# Notebook: nanobody variants against a Streptomyces PRC-barrel domain protein

The binder covered a patch of mixed character. At its centre lay a loop rich in aromatic and other greasy side chains. A strand with a hydrophobic stretch and a basic residue ran along one side, and helices carrying several acidic residues and an arginine lay along the other. A second loop offered exposed backbone and a glutamine. Such a surface can accept both buried hydrophobic groups and well-placed charges.

The target was a PRC-barrel domain containing protein from Streptomyces, and the binder was a nanobody of 126 residues. Numbers run sequentially along each chain, so they do not follow an antibody numbering scheme.

Target sequence: MADDLWSYSPTCGHRSGMDLAGWSVMATDGFVGRVDEHSEEAGDAHLVLDAGAWIFGRLLIPASAVVRCEPEERTIRLGLSRGQVEDAPQHLTETDRADRQYREDVAAYFVAAARARRSAAS

Starting nanobody: QVQLQESGGGLVAAGGSLRLSCAASGNLDSFATMGWYRQAPGKERELVASIQSNGTKNYADSVKGRFTISRDNAKNTVYLAMASLKPEDTAVYYCAARERISKIPDEDIRTAGLYWGQGTQVTVSS

Predicted starting complex, target first:
């Protein structure tokens, strides 16, 4: 399968050129933080989540985890629970975020999380 | 109330080693992430190292390769092993812990569930 992980779903309402910085991020069961940075670069679309009270690091969230963009509320909705978001691998610096092993760990985590969601739904 | 108790600080010569301990009054599984911050005089508090409940570790660039964070769930303790210490590592070191957000009401996630120890002084002499 091509790496769809780093692409927005065509149905989530994301449009090229949106500025998502500072938007609220909602898991299926509540608030998990705000968008710090984001990219829509082809094959590398993602959010960087700043939880505020999570003083230890930031999260790299692949764009495929986004189920809905809500511009009126400035809100991103993820297809994951708060616990799942919280357990994603954290990073401290921009250099750490670019690290190949970290990127692979994030990818593996979210692939597994997406698989679990599909199994529970069937 | 969760309490965090640091120990193991002190005076050490450059090139030396110390191990800091942070004992928690509760079960470490209650925390999504634990870690160590430090604050040198005149500087802001900076994150030194963190460990997530899943075992993922992070380190500030200034300490990579010299410091190791670990946790022992049976003892409810997080450790910071510091080797090859430099005078620049002189600071008050604080243990910090973040409660799992699944246990915190939505609106409190930004302001609640964060705990700090009292701090322990590390002084590295040249």
């Amino acid at each position: 399968m091509a790496d769809d992980l780093w692409s927005y779903s065509p149905t989530c309402g994301h449009r090229s050129g949106m500025d998502l910085a500072g938007w609220s991020v909602m898991a299926t069961d509540g608030f998990v933080g705000r968008v710090d940075e984001h990219s829509e670069e082809a094959g590398d679309a993602h959010l960087v989540l700043d939880a505020g009270a999570w003083i230890f690091g930031r999260l790299l969230i692949p764009a495929s985890a986004v189920v809905r963009c809500e511009p009126e509320e400035r809100t991103i909705r993820l297809g994951l629970s708060r616990g799942q978001v919280e357990d994603a691998p954290q990073h401290l610096t921009e250099t750490d975020r670019a690290d190949r092993q970290y990127r692979e760990d994030v990818a593996a985590y979210f692939v597994a999380a997406a698989r679990a969601r599909r199994s529970a739904a069937s | 109330q969760v309490q965090l108790q640091e120990s193991g600080g002190g005076l050490v010569a450059a090139g030396g080693s110390l191990r800091l301990s942070c004992a928690a009054s509760g079960n470490l599984d209650s925390f999504a992430t634990m870690g160590w911050y430090r604050q040198a005089p005149g500087k802001e508090r900076e994150l030194v190292a963190s460990i997530q409940s899943n075992g993922t570790k992070n380190y500030a660039d200034s300490v990579k390769g010299r410091f190791t964070i670990s946790r022992d769930n049976a003892k409810n303790t997080v450790y910071l092993a510091m080797a090859s210490l430099k005078p620049e590592d002189t600071a008050v070191y604080y243990c910090a812990a973040r409660e799992r957000i699944s246990k915190i009401p939505d609106e409190d996630i930004r302001t609640a569930g964060l705990y700090w120890g009292q701090g322990t002084q590390v002084t590295v002499s040249s």

Structures and rankings alike were computed, not measured; the effects on binding are plausible, but they remain predictions.

In the starting model, binder T33, Y37, L47, S50 and A96 gathered around target F56. Binder Q52, N54 and N58 used their side chains to hydrogen-bond to target backbone between D87 and Q90. In CDR3, binder R100 paired with target D87, binder D106 paired with target R82, and binder I101 and I109 supplied hydrophobic contact. This design was the first incumbent.

## 1. I109V

The first variant shortened a hydrophobic side chain late in CDR3. It ranked level with the incumbent, which stayed in place. Binder I109 had packed against target F31 and W54; V109 made only light contact with target F31 and R82. Nearby, binder R98 lost its hydrogen bond to the backbone of target A53. Valine is still hydrophobic, which may be why the smaller side chain was tolerated despite the thinner contact.

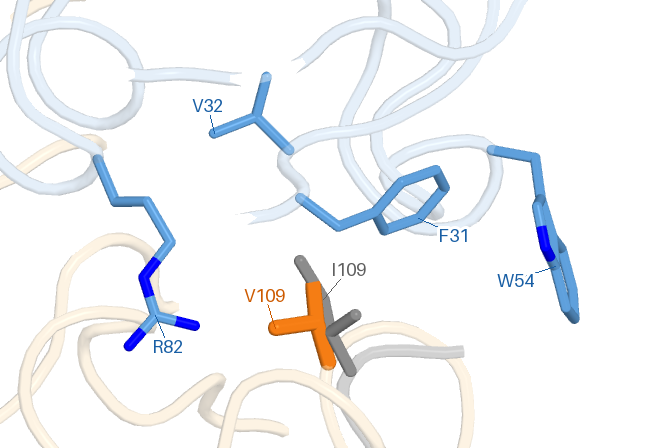
Close-up of I109V, with the old side chain in gray, the new one in orange and target residues F31, V32, W54 and R82 in blue. Here and below, any dashes link polar atoms that lie close in one sampled model; the text counts only contacts that most of the models share.

## 2. A32R + S53R

Two arginines were introduced together, one in CDR1 and one in CDR2. The pair ranked worse, and the starting design remained the incumbent. Binder A32 had packed on target E86; R32 kept that packing and added hydrogen bonds to the E86 backbone and to Q90. Binder S53 had hardly met target D87, whereas R53 formed a salt bridge with it. Binder T33 lost its hydrogen bond to target Q90. The added polar contacts do not explain the poorer rank, and the two substitutions were not separated.

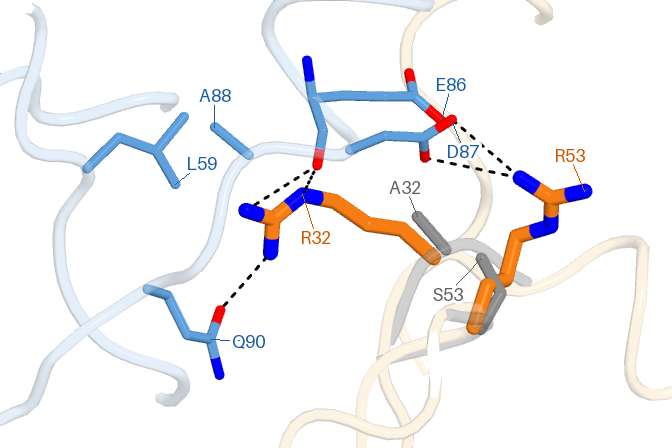
Close-up of A32R and S53R, with target residues L59, E86, D87, A88 and Q90.

## 3. T33A

This single substitution removed the hydroxyl of a CDR1 threonine. The variant ranked worse, leaving the incumbent unchanged. Binder T33 had packed on target F56 and hydrogen-bonded to target Q90. A33 kept the packing but could not make the side-chain hydrogen bond. That lost polar contact is the likely reason for the decline.

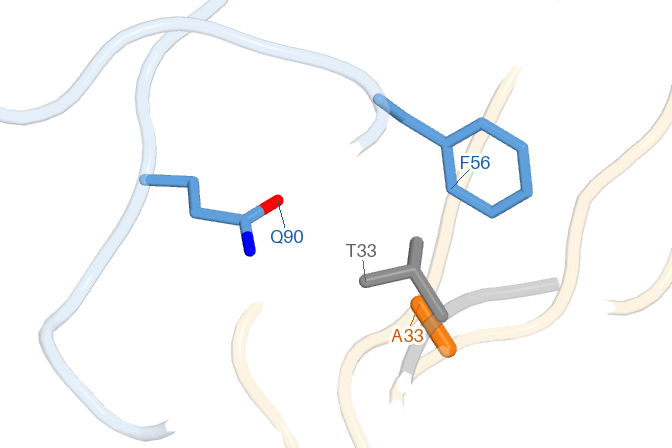
Close-up of T33A, with target residues F56 and Q90.

## 4. M34W

Next door in CDR1, methionine was exchanged for the much larger tryptophan. The result was a tie, so the incumbent was kept. Binder M34 had only grazed target F56, and W34 did the same. With so little contact before or after, the position probably had little direct influence on the interface.

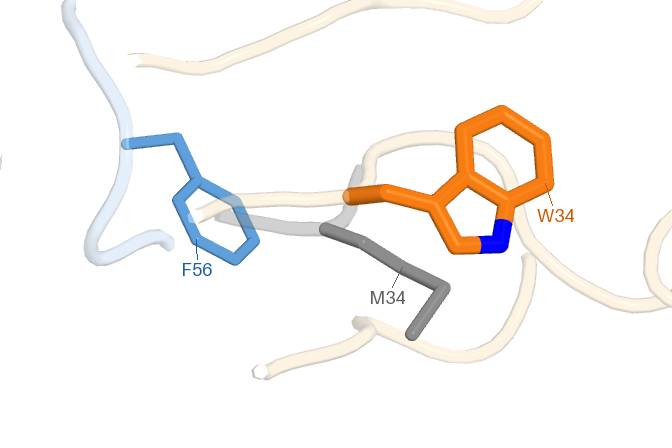
Close-up of M34W, with target residue F56.

## 5. N58F

A polar CDR2 asparagine became an aromatic phenylalanine. This variant ranked worse and was not carried forward. Binder N58 had hydrogen-bonded through its side chain to the backbone of target Q90 while packing on target H91 and L92. F58 lost all of that and only brushed target D96; binder T33 also lost its hydrogen bond to target Q90. Phenylalanine has no polar side-chain group to replace the asparagine's, which probably counted against it.

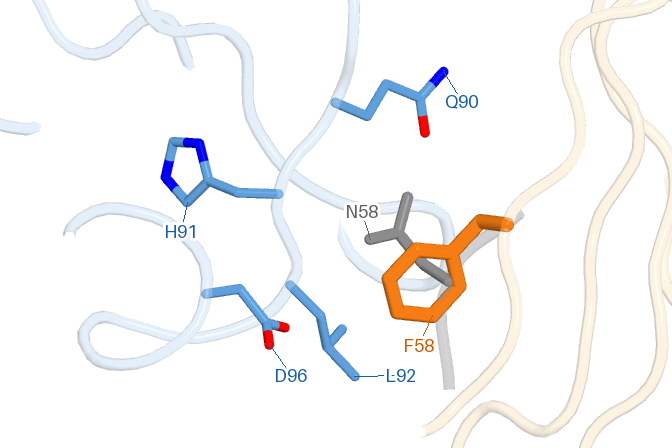
Close-up of N58F, with target residues Q90, H91, L92 and D96.

## 6. G35N + T56Y

This variant combined a CDR1 glycine-to-asparagine substitution with a CDR2 threonine-to-tyrosine substitution. It ranked better and became the new incumbent. Binder G35 had lightly touched target F56, and N35 held no steady target contact. Binder T56 had barely reached target Q90; Y56 packed on target P89 and D105. Two contacts elsewhere disappeared: binder T33's hydrogen bond to target Q90 and binder A96's packing on target F56. The broad tyrosine ring may have supplied the benefit, but this pair alone could not assign it.

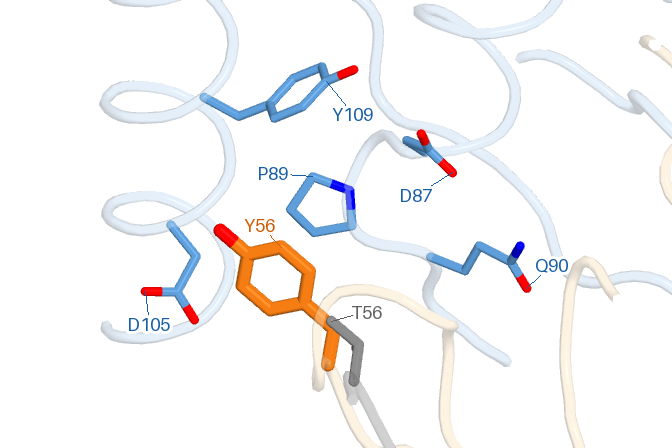
Close-up of T56Y, with target residues D87, P89, Q90, D105 and Y109.

## 7. Y56E + S102R

Starting from the G35N + T56Y incumbent, this variant put glutamate at the CDR2 tyrosine and arginine at a CDR3 serine. It ranked far worse, and the incumbent stood. Binder Y56 had packed on target P89 and D105, while binder S102 had hydrogen-bonded to target E86. The new side chains could not be placed reliably, so their contacts cannot be compared. Glutamate would bring negative charge towards acidic D105 of the target, a possible reason for the drop, though the share due to S102R is unknown.

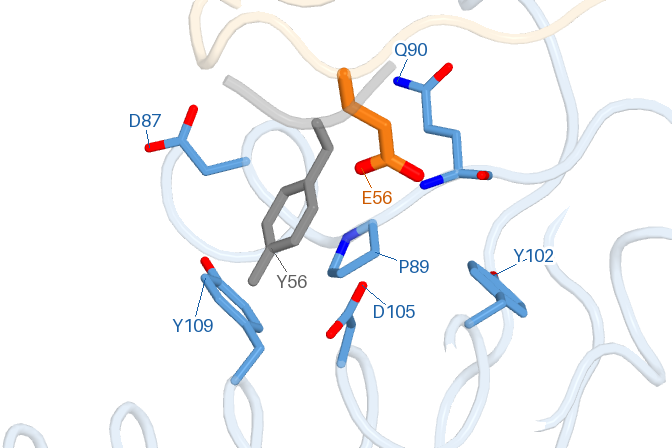
Close-up of Y56E, with target residues D87, P89, Q90, Y102, D105 and Y109.

## 8. Y56F + N58H

Both substitutions lay in CDR2: one removed the tyrosine hydroxyl, and the other replaced asparagine with histidine. Together they ranked worse, so neither was retained. F56 packed on target P89 and D105 just as Y56 had. H58 preserved the side-chain hydrogen bond to the Q90 backbone and packed on target Q90 as well as L92. The contacts therefore do not explain the decline. Losing the hydroxyl may have cost something, but the incumbent's model showed no hydrogen bond from it.

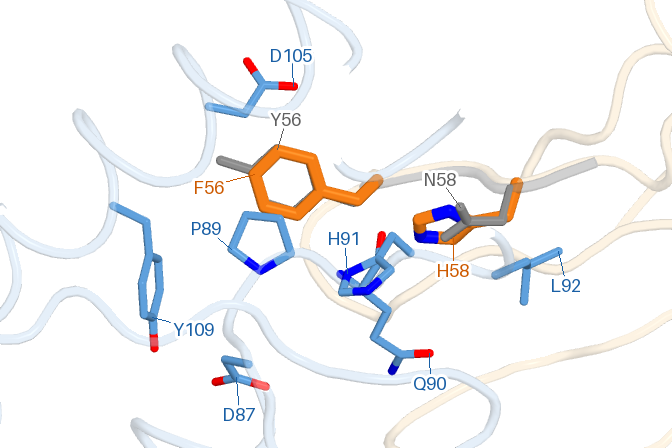
Close-up of N58H and Y56F, with target residues D87, P89, Q90, H91, L92, D105 and Y109.

## 9. N58L + A112I

Here a CDR2 asparagine became leucine, and a CDR3 alanine became the bulkier isoleucine. The variant ranked worse than the incumbent. Binder N58 had hydrogen-bonded to the Q90 backbone and packed on target L92. L58 packed more widely, on target Q90, H91 and L92, but without the hydrogen bond. At the second site, A112 had just touched target A53, and I112 packed against it. Leucine's lack of a polar group is a plausible cause, although A112I may have contributed.

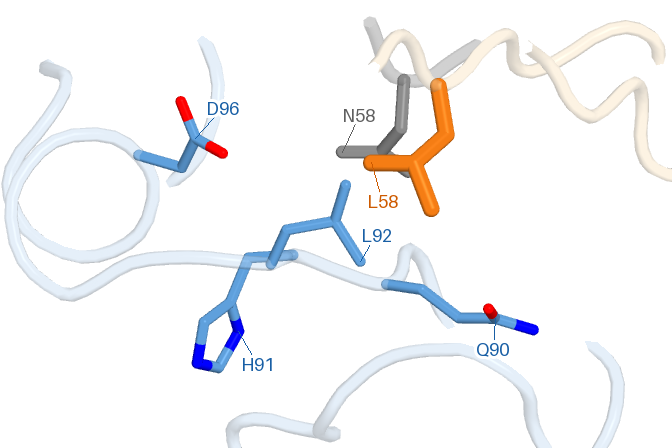
Close-up of N58L, with target residues Q90, H91, L92 and D96.

## 10. Y56T + I101L

This variant restored threonine at the CDR2 position and exchanged isoleucine for leucine in CDR3. It ranked far worse, and the incumbent was kept. Binder Y56 had packed on target P89 and D105; T56 merely skimmed P89 and Q90. Binder I101 had packed on target V32 and E86, with backbone hydrogen bonds to R82 and E86. L101 packed on target W54, R82 and E86 but kept only the backbone bond to E86. Loss of the aromatic ring at 56 is a likely contributor, not a proven sole cause.

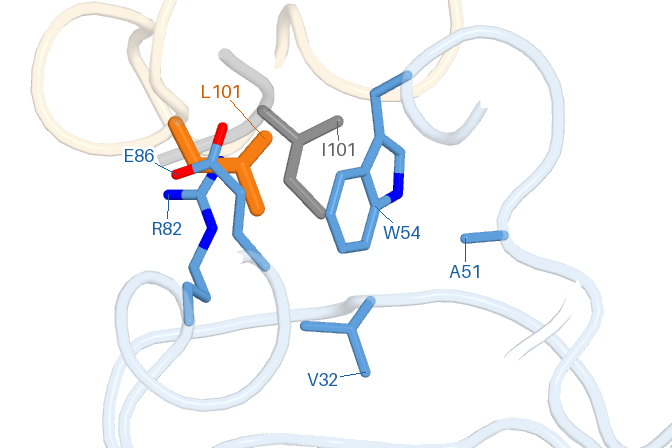
Close-up of I101L, with target residues V32, A51, W54, R82 and E86.

## 11. S53H + I109V

A CDR2 serine became histidine while CDR3 isoleucine became valine. The pair ranked worse, and the incumbent remained. S53 and H53 both had only marginal contact with target D87. I109 had packed on target F31, whereas V109 packed on W54. Binder Y56 gained a hydrogen bond to target D105, and binder L114 gained packing on target F56. These contacts give no clear reason for the decline. I109V alone had tied earlier, but in a different background, so S53H cannot be blamed with certainty.

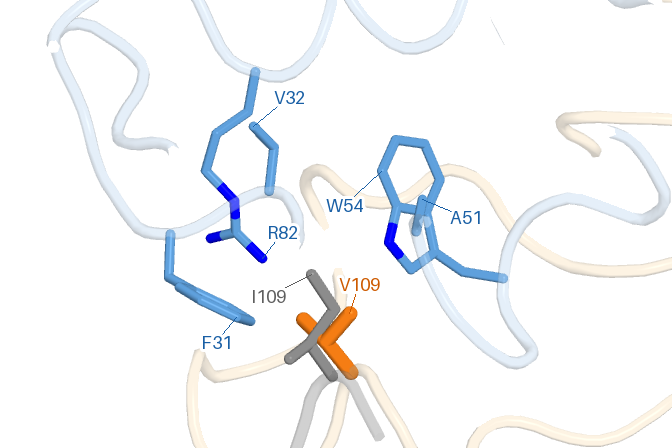
Close-up of I109V, with target residues F31, V32, A51, W54 and R82.

## 12. R110L

One CDR3 arginine was replaced by leucine. This variant ranked better and became the incumbent, now carrying G35N, T56Y and R110L. Binder R110 had packed on target F31 while its positive charge sat near that of target R34. L110 packed on both F31 and R34, and binder Y56 gained a hydrogen bond to target D105. Relief of the like-charge contact, with hydrophobic packing retained, probably favored leucine.

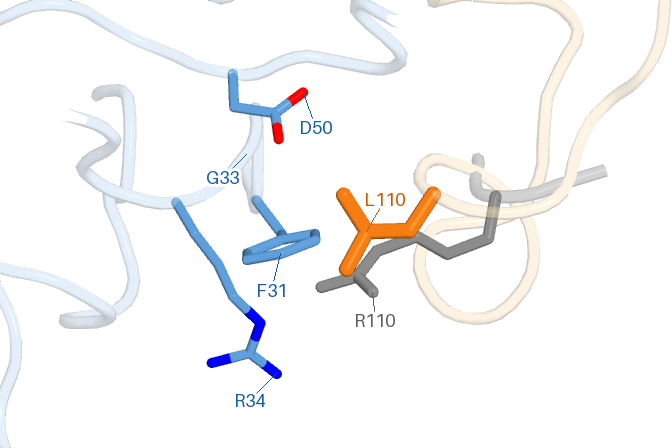
Close-up of R110L, with target residues F31, G33, R34 and D50.

## 13. R98W

Near the start of CDR3, arginine gave way to tryptophan. The variant ranked worse and was set aside. Binder R98 had packed on target F56; W98 moved its packing to A53 and W54. Binder T33 regained a hydrogen bond to target Q90, and the backbone of binder I104 gained one to target R82. More aromatic surface and extra neighboring bonds did not bring a better rank, and the contacts leave the reason open.

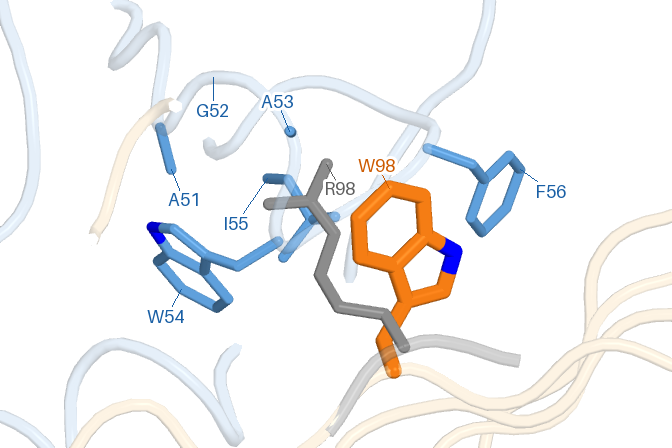
Close-up of R98W, with target residues A51, G52, A53, W54, I55 and F56.

## 14. R100H + I101K

Two adjacent CDR3 residues changed: arginine to histidine and isoleucine to lysine. Their combination ranked far worse, so the incumbent was unchanged. Binder R100 had packed on and formed a salt bridge with target E86. Binder I101 had packed on target V32, R82 and E86, with a backbone hydrogen bond to E86. Neither replacement had a dependable modelled position. Putting charged lysine in place of a hydrophobic side chain may have been costly, but the effects of the two substitutions were not isolated.

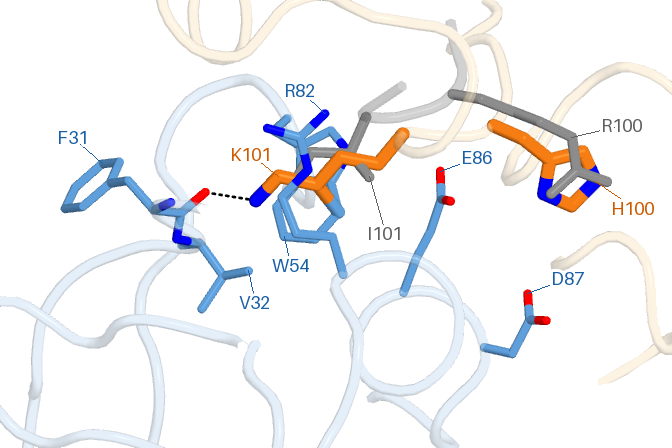
Close-up of I101K and R100H, with target residues F31, V32, W54, R82, E86 and D87.

## 15. D106E

This CDR3 substitution lengthened an acidic side chain without changing its charge. It finished level with the incumbent, which was retained. Binder D106 had packed on target F31 and formed a salt bridge with target R82. E106 still packed on F31 but exchanged the salt bridge for a side-chain hydrogen bond to the F31 backbone. One polar contact may have offset the other.

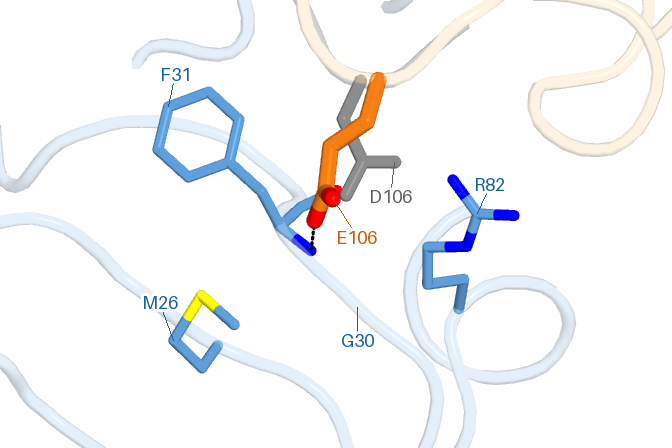
Close-up of D106E, with target residues M26, G30, F31 and R82.

## 16. R100Y

The CDR3 arginine at position 100 was replaced, this time alone, by tyrosine. The variant ranked worse, and the incumbent held. Binder R100 had both packed on target E86 and paired with its charge; Y100 kept only the packing. The backbone of binder I104 gained a hydrogen bond to target R82. Losing the positive charge opposite an acidic residue is the likely reason for the poorer rank.

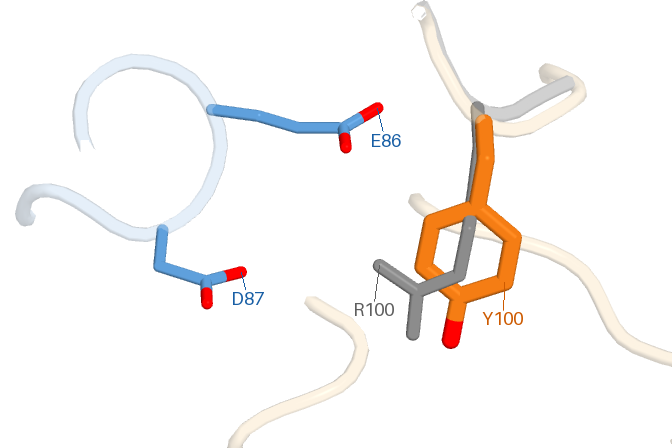
Close-up of R100Y, with target residues E86 and D87.

## 17. I109M

Late in CDR3, isoleucine became the longer, more flexible methionine. This variant ranked worse and was not adopted. Binder I109 had packed on target F31, while M109 reached F31, V32 and W54. In exchange, binder I101 lost packing on V32 and binder L110 lost packing on F31. Displacement of those neighboring contacts may have outweighed methionine's own wider reach.

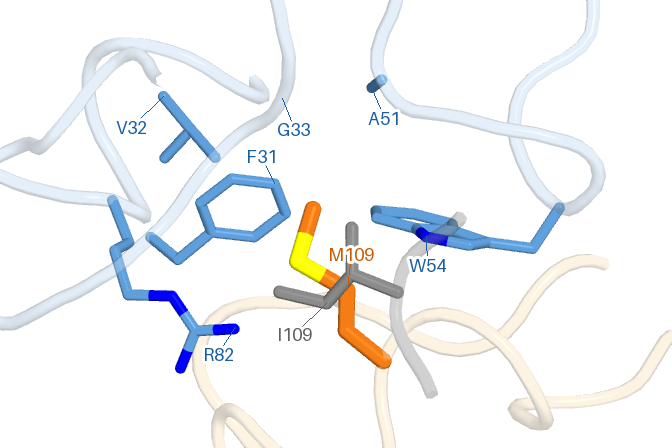
Close-up of I109M, with target residues F31, V32, G33, A51, W54 and R82.

## 18. N35G

This variant returned the CDR1 asparagine to glycine while keeping Y56 and L110. It ranked far better and became the incumbent. N35 and G35 both made only slight contact with target F56, so the direct contact does not explain the gain. Around it, binder T33 regained its hydrogen bond to target Q90, Y37 packed on target I55, and R98 packed on target G52. Binder K64 lost its salt bridge with target D96, and D106 lost packing on F31. The smaller glycine may have suited its neighbors better.

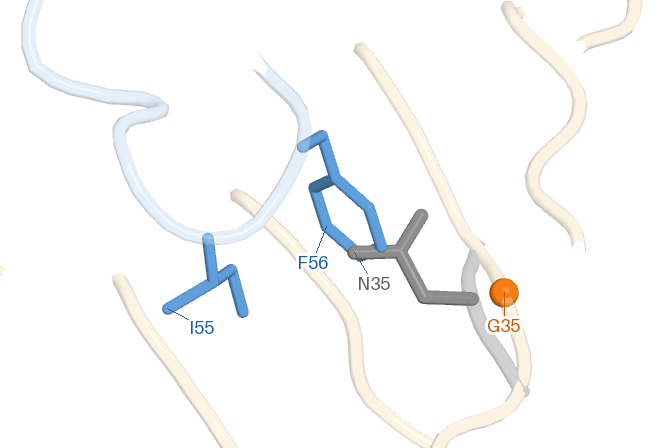
Close-up of N35G, with target residues I55 and F56.

## Final design and what the target favors

The last incumbent was the overall best, ranking far better than the starting design. It differed from the start by T56Y and R110L.

Final nanobody: QVQLQESGGGLVAAGGSLRLSCAASGNLDSFATMGWYRQAPGKERELVASIQSNGYKNYADSVKGRFTISRDNAKNTVYLAMASLKPEDTAVYYCAARERISKIPDEDILTAGLYWGQGTQVTVSS

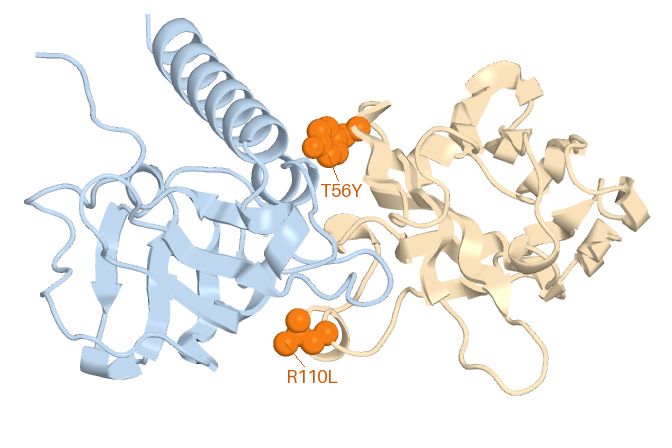
The whole final complex, with the target in pale blue, the binder in pale orange and the side chains that differ from the start as orange spheres.

The predictions favor a hydrophobic core around target F31, V32 and the W54–F56 loop, bordered by selective polar contacts. At binder position 110, leucine suits the space beside target F31 and R34; arginine puts a second positive charge near R34. Position 109 favors a compact hydrophobic residue: valine alone tied with isoleucine at the start, while methionine later ranked worse. Isoleucine is the safest choice at 101, though leucine and lysine were tested there only in pairs.

Towards the acidic helix, binder R100 should keep its positive charge near target E86 and D87. Binder position 106 favors an acid near target R82 and F31, with aspartate and glutamate ranking alike. Arginine is preferred to tryptophan at 98, for reasons the contacts leave unclear.

In CDR2, position 56 favors tyrosine, which packs on target P89 and D105 and can hydrogen-bond to D105. Phenylalanine, threonine and glutamate all appeared in poorer variants, but always with another substitution. Asparagine at 58 supplies a valuable side-chain hydrogen bond to the backbone of target Q90. Phenylalanine alone ranked worse there, and the histidine and leucine variants, though paired, offer no encouragement to replace it.

In CDR1, threonine at 33 is favored for both its packing on target F56 and its hydrogen bond to target Q90. Glycine is strongly favored over asparagine at 35 in the later background, whereas position 34 tolerated tryptophan. Above all, the predictions advise against judging a substitution by its new contacts alone: the paired arginines at 32 and 53 and the methionine at 109 gained contacts yet ranked worse.